Our target is a bacterial acetylesterase, with this sequence: MALVEVNFHSKALDRLAVFNALIPTDAPEEVRDQKSFERPMKSFYLLHGYTGNYSDWLCGSRIQELSEKYNFAVFMPSGNNSFYLDDTDKGELFGEYVGNELVDYTRAMFPISREKEDTVIGGFSMGGYGALRTGLKYGRFGRIIALSSALILHQIAGAAHSYKDFMADYRYYTRVFGDLGRLLGSDKDPEALIRMKKETNAEIPGIYMACGTEDFLIEENRRYHEFLLAENVAHVYDETPGLHNWDFWNEQIRRAALWAIGI

Our binder is a nanobody, which starts out like this: DVQLVESGGGLVQAGGSLRLSCAASGFTFNPDSEYWGRQAPGKGREWVSGIVTIFDTTYYADSVKGRFTISRDNAKNTLYLQMNNLKPEDTALYYCARAFLDRNNRIYWGQGTQVTVSS

Structure prediction before any mutation:
Amino acid sequence: MALVEVNFHSKALDRLAVFNALIPTDAPEEVRDQKSFERPMKSFYLLHGYTGNYSDWLCGSRIQELSEKYNFAVFMPSGNNSFYLDDTDKGELFGEYVGNELVDYTRAMFPISREKEDTVIGGFSMGGYGALRTGLKYGRFGRIIALSSALILHQIAGAAHSYKDFMADYRYYTRVFGDLGRLLGSDKDPEALIRMKKETNAEIPGIYMACGTEDFLIEENRRYHEFLLAENVAHVYDETPGLHNWDFWNEQIRRAALWAIGI
Amino acid sequence: DVQLVESGGGLVQAGGSLRLSCAASGFTFNPDSEYWGRQAPGKGREWVSGIVTIFDTTYYADSVKGRFTISRDNAKNTLYLQMNNLKPEDTALYYCARAFLDRNNRIYWGQGTQVTVSS
């Protein structure tokens, strides 16, 4: 397994940015799924949660074993606490970064398939929201993996200046999401993005959702699951016992990766 | 032509049991997920249970957990819902769905079977 730390000048972020890459070109023969190595290498873009960085997926998961077995590269960028959204005032375009720039850069650097159906975006918590929003907005991804996703827009929409929850306050949410009174129906709203794709008859990526029954985000994930059903959008929804933690995300990324690569 | 046909509904006394079936025909691919939903009179649509076909992982709405069991028979291309300890609030039109992750990302719905639980 090649583990590569890449430092490059990001135009979207207007600074040096860092990501980790797992490249399974030297995977031992005895661990390989042989059929997976007869196709071009697929690519996974895995997004971390709130307060995390580009090391979280590498340190917290067993994604390396899946990469080696099933012939897919893994790219793990930092999104800071941006919810993977663009901040045009600061020139920190995290949506553009993960949704376009990183895909182009990694395809130029690494021996990965350039096919949309071989390009997967995923994440947990804040990164689950990021995977849904990015995958639905930018058209670069054939499949979305959304684990314990922070689908919190209905909670923060139109919130008063005094709003505060366990994670953050009004100042944070307005900095990240902008005007909370205009949030629902915007391009930051995964429900709005689905409706727009249906309205324009655009292709919708395959969606894998998962959330633990004891996760504090369970109701938000159930809500989005019901939304997709009502809009007649096919998806996988895997709800099992579990908390908001790496035990759950490790099991679910294993299941979701098998789904994403067609096993 | 693809088709989903539910059966097994009817009138049952509280505490009783029913087994619903959803027979699928005309599909050329295995579904990614299968579901049971219901709609009670004067209420919105409610999901009841689902199965992730690749892993046979099942989930249930809190209102039916421990009483209902989803299952499938791949050889018969049929989805089942075993409903035990039925309550009057379980009275609804029950329908099945199949989700396919193809280029169209379609869900196919059955027309439903009525379940009526008398007190």

We number each chain sequentially, without an antibody numbering scheme. Every structure and outcome here is computed from modelled interfaces, and nothing is measured.

Let's begin with the site, which centres on the target's stretch from Asn232 to Glu239, a loop running into a strand, with helices on either side. The nanobody's CDR3 covers the loop around Ala234, while CDR2 reaches across the strand to the helix carrying Arg255 and Trp259. On the other side, binder residues Tyr35, Trp47, Tyr59 and Asp62 meet the target helix running through Arg222, His225, Glu226 and Leu229.

We compare each variant with the best design so far, which we'll call the reference. All mutations are in the binder.

## Variant 1: Ile54Leu

We start in CDR2 with Ile54Leu, which comes out ahead in the prediction. Isoleucine rests against the target's Trp259, whereas leucine meets Leu258 and Ile263. The two side chains are the same size, so moving the branch further from the backbone may simply suit this hydrophobic patch. We keep Leu54.

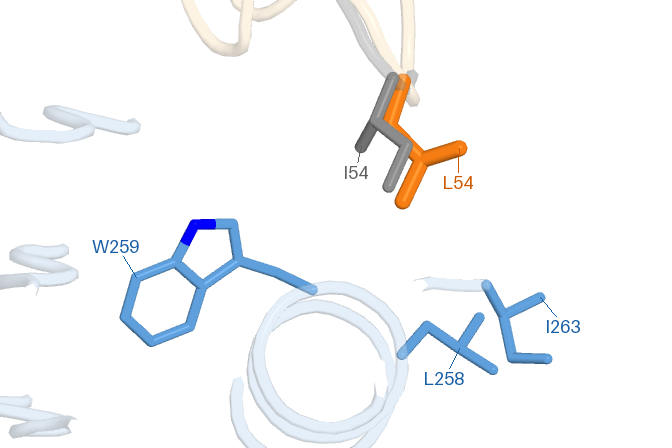
Ile54Leu beside Leu258, Trp259 and Ile263, with the old side chain in gray, the new one in orange and target residues in blue. Only one of the repeated predictions is pictured each time, with dashes for its possible hydrogen bonds; a bond that most other predictions lack is treated as absent in the text.

## Variant 2: Ser33Glu

Ser33Glu, in CDR1, gives a large predicted gain. Serine only grazes the target's His235, Val236 and Tyr237. Glutamate lies against Tyr237 and hydrogen bonds to its backbone, so the extra length seems to bring a polar group within reach of the strand. Meanwhile, the binder's Leu54 trades Ile263 for Trp259. Glu33 joins the reference.

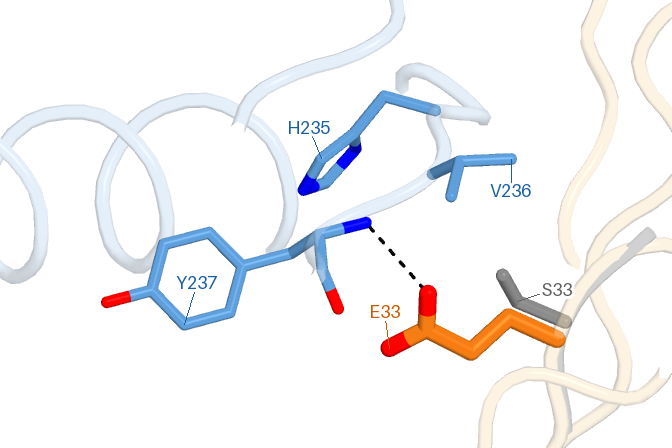
Ser33Glu with the target's His235, Val236 and Tyr237.

## Variant 3: Glu33Tyr and Arg106Trp

Now we pair Glu33Tyr with Arg106Trp in CDR3, and the variant is far less likely to bind, by the model. In the reference, Glu33 bonds to the target strand, while Arg106 hardly reaches the target's Ala234. The variant cannot be placed reliably, so we have no new contacts to read. Losing glutamate is a reasonable suspect, but this pair alone cannot assign blame. We keep neither mutation.

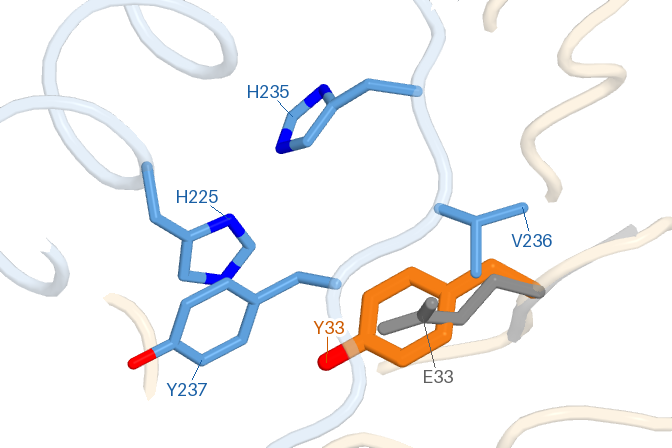
Glu33Tyr, laid onto the earlier design's pose, with the target's His225, His235, Val236 and Tyr237.

## Variant 4: Leu101Phe

With Leu101Phe in CDR3, the nanobody is predicted to bind more weakly. Leucine touches the target's Gly206, Ala234, His235, Val236 and Trp259. Phenylalanine keeps Gly206 and Trp259 and adds Arg143, but leaves the central stretch. Perhaps a flat, rigid ring follows this surface less well. Leucine stays.

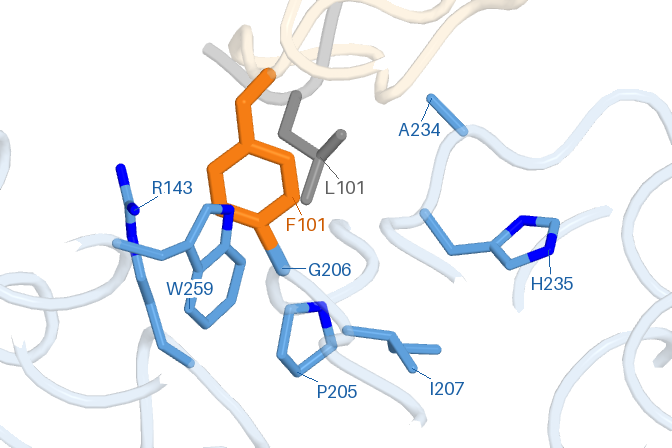
Leu101Phe among target residues including Arg143, Gly206, Ala234, His235 and Trp259.

## Variant 5: Asp32Ile and Arg103Lys

Together, Asp32Ile in CDR1 and Arg103Lys in CDR3 are predicted to be helpful. Aspartate only skims the target's Val236 and Trp259, while isoleucine settles against His235 and Val236. Neither side chain at 103 has a lasting contact with the target. Elsewhere, the binder's Ile107 gains a backbone hydrogen bond to Asn232, and its Leu101 lets go of Ala234 and His235.

Replacing a charge with a hydrophobic group beside a valine is a plausible explanation, though we haven't separated the mutations. Both go forward.

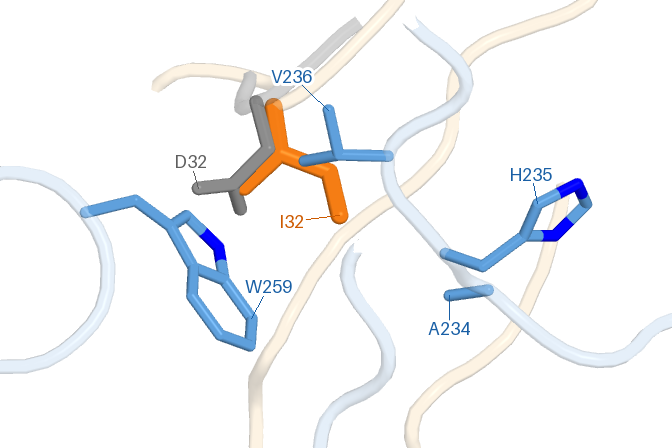
Asp32Ile with the target's Ala234, His235, Val236 and Trp259.

## Variant 6: Val52Tyr

Back in CDR2, Val52Tyr brings a large predicted loss. Tyrosine keeps valine's contacts with the target's Val236 and Asp238 and adds Tyr208. The binder's Thr57 gains a hydrogen bond to Arg255 and its Leu101 regains Ala234, but its Leu54 comes off Trp259. The bulky ring may be pushing the loop out of position, a cost that added contacts need not repay. We stay with valine.

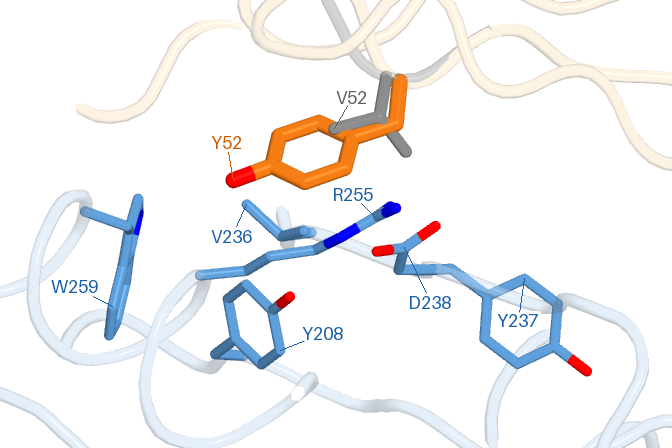
Val52Tyr among target residues including Tyr208, Val236, Asp238, Arg255 and Trp259.

## Variant 7: Glu33Trp

Glu33Trp falls far behind in the prediction. Where glutamate bonds to the backbone of the target's Tyr237, tryptophan leaves us without a trustworthy arrangement of the complex. Its large ring system probably fits poorly here, and it cannot accept hydrogen bonds as a carboxylate does. The reference stands.

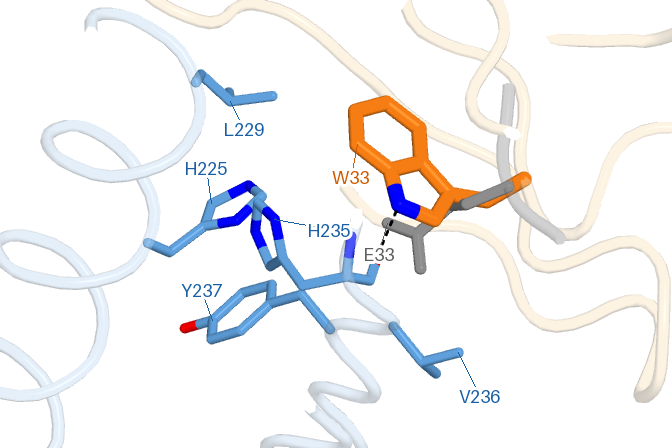
Glu33Trp with the target's His225, Leu229, His235, Val236 and Tyr237.

## Variant 8: Ala99Ile

Next is Ala99Ile in CDR3, which is predicted to be harmful. Both side chains touch the target's Ala234, so look at the neighbours. The binder's Tyr35 loses its hydrogen bond to the His235 backbone, its Ile32 leaves His235, and its Val52 leaves Val236. New contacts from binder Phe55 to Tyr208 and binder Leu101 to Ala234 apparently don't compensate. The larger side chain may wedge the surfaces apart, and we keep alanine.

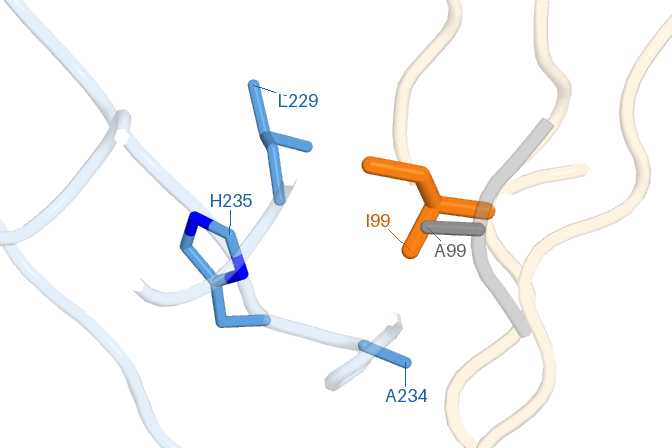
Ala99Ile beside the target's Leu229, Ala234 and His235.

## Variant 9: Glu33Tyr

Glu33Tyr on its own makes binding far less likely, by the model. Glutamate's hold on the target's Tyr237 gives way to a complex with no dependable geometry. So tyrosine here is enough for a large predicted loss without Arg106Trp, whose own effect remains unknown. Glu33 stays.

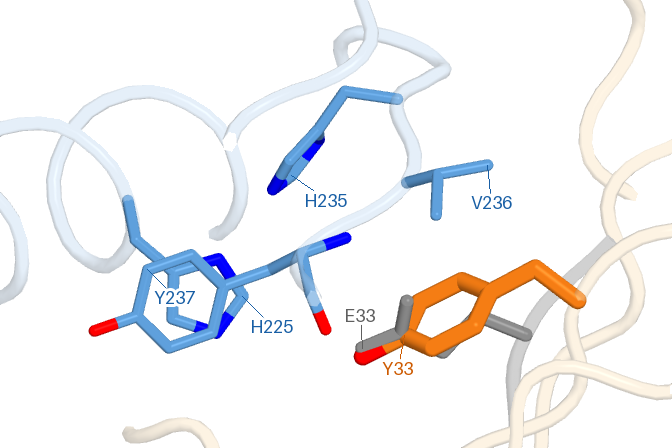
Glu33Tyr near the target's His225, His235, Val236 and Tyr237.

## Variant 10: Ala99Trp and Asn105Ile

Combining Ala99Trp and Asn105Ile in CDR3 is predicted to be very harmful. In the reference, Ala99 sits against the target's Ala234, while Asn105 hydrogen bonds to the Ile204 backbone and pairs backbone to backbone with Ala234. The variant's placement is too uncertain to give us contacts. Tryptophan could crowd the interface, and isoleucine has no side-chain amide for hydrogen bonding, so either or both could be responsible. Neither goes forward.

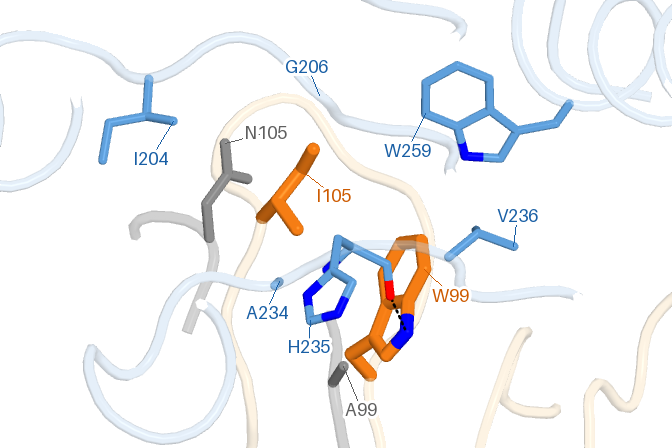
Ala99Trp and Asn105Ile with target residues including Ile204, Gly206, Ala234 and His235.

## Variant 11: Phe100Gly

Also in CDR3, Phe100Gly comes out behind in the prediction. Either residue just brushes the target's Ala234, but with glycine, the binder's neighbouring Leu101 loses Trp259. Glycine makes a backbone more flexible, which suggests that phenylalanine helps hold the loop in shape. We retain it.

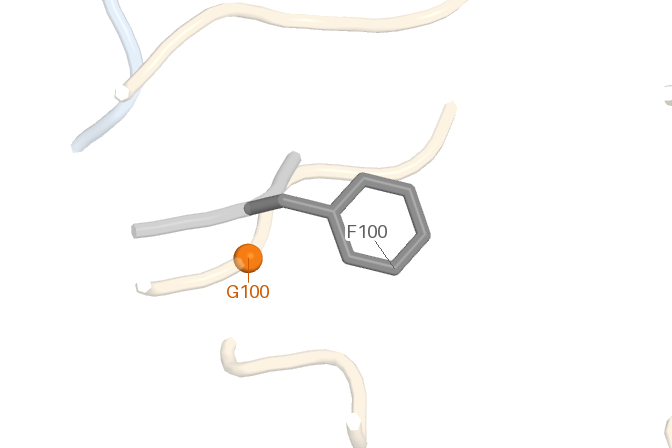
Phe100Gly, with no target residue close enough to be drawn.

## Variant 12: Glu33His

With Glu33His, we get much weaker predicted binding. Like glutamate, histidine touches the target's Tyr237 and hydrogen bonds to its backbone, and it even adds Val236. The contacts therefore don't explain the result. Glutamate's charge or its slim, flexible shape may matter beyond the bond itself, and it remains in the reference.

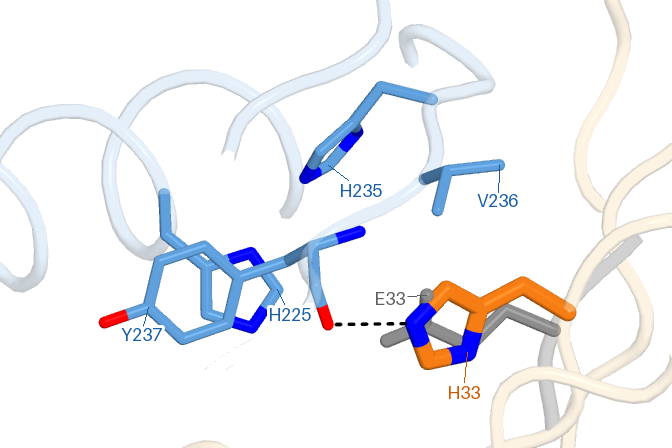
Glu33His with the target's His225, His235, Val236 and Tyr237.

## Variant 13: Ile32Val

Ile32Val, in CDR1, is predicted to be harmless, finishing about level with the reference. Valine keeps the target's Val236 but gives up His235, while the binder's Leu101 regains Ala234. A smaller hydrophobic side chain seems sufficient here. With no clear gain, we keep isoleucine.

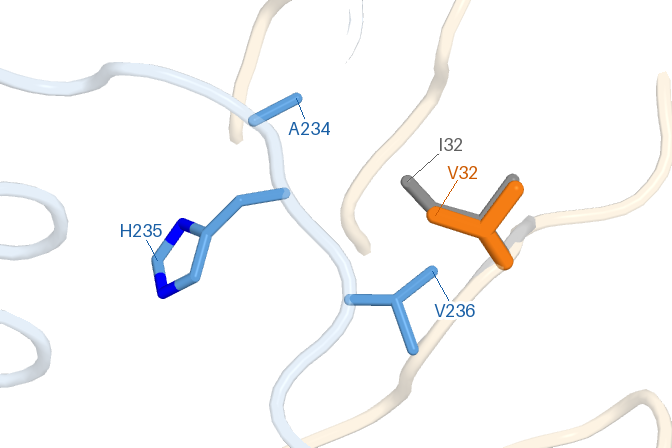
Ile32Val beside the target's Ala234, His235 and Val236.

## Variant 14: Leu54Val

In CDR2, Leu54Val is a predicted loss. Leucine leans on the target's Trp259, whereas valine finds no consistent partner. One carbon shorter, it probably falls short of the hydrophobic patch that both leucine and isoleucine reach. Leu54 stays.

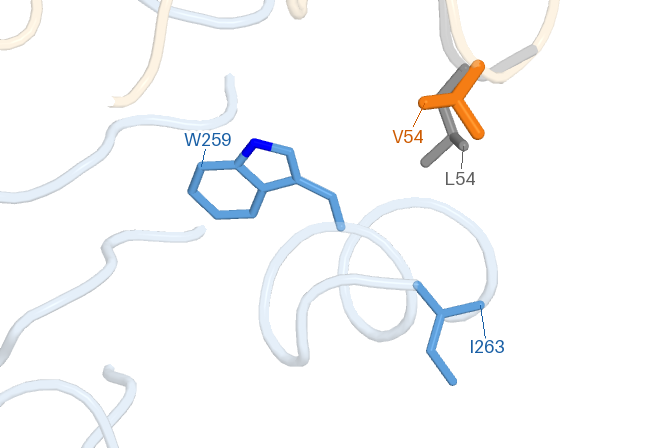
Leu54Val with the target's Trp259 and Ile263.

## The resulting design

Our best design is variant 5, carrying Asp32Ile, Ser33Glu, Ile54Leu and Arg103Lys. Its interface is modelled with confidence, and it comes out far ahead of the start in the prediction.

Here is its sequence: DVQLVESGGGLVQAGGSLRLSCAASGFTFNPIEEYWGRQAPGKGREWVSGIVTLFDTTYYADSVKGRFTISRDNAKNTLYLQMNNLKPEDTALYYCARAFLDKNNRIYWGQGTQVTVSS

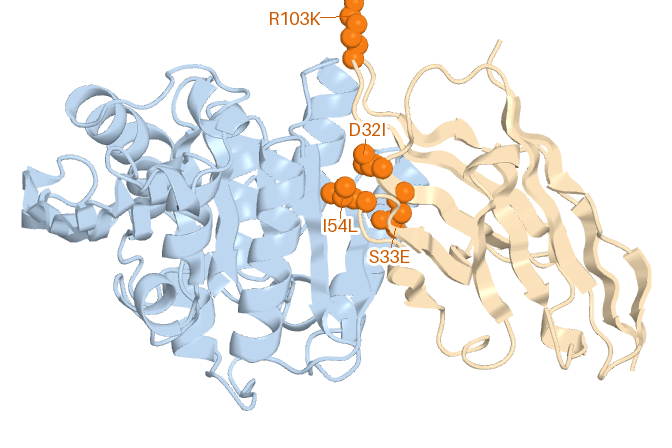
The whole final complex, with the target in pale blue, the binder in pale orange and side chains that differ from the start as orange spheres.

So what does this target want? Most clearly, the predictions favor glutamate at binder position 33, reaching the backbone of the target's Tyr237. Around it they favor aliphatic side chains of fitting size: isoleucine or valine at 32 and valine at 52 against the target's Val236, leucines at 54 and 101 against Trp259, and alanine at 99 against Ala234.

The modelled interface also rests on the binder's aromatic Tyr35, Trp47 and Tyr59 along the His225 helix, its Asp62 salt bridge to Arg222, and hydrogen bonds from its Asn105, Ile107 and Trp109 to the target's loops, although no variant tests these individually.

The predictions steer us away from rings at 33, 52 and 101, extra bulk at 99, short side chains at 33 and 54, and glycine at 100. They favor side chains long enough to reach the target and compact enough to leave their neighbours in place.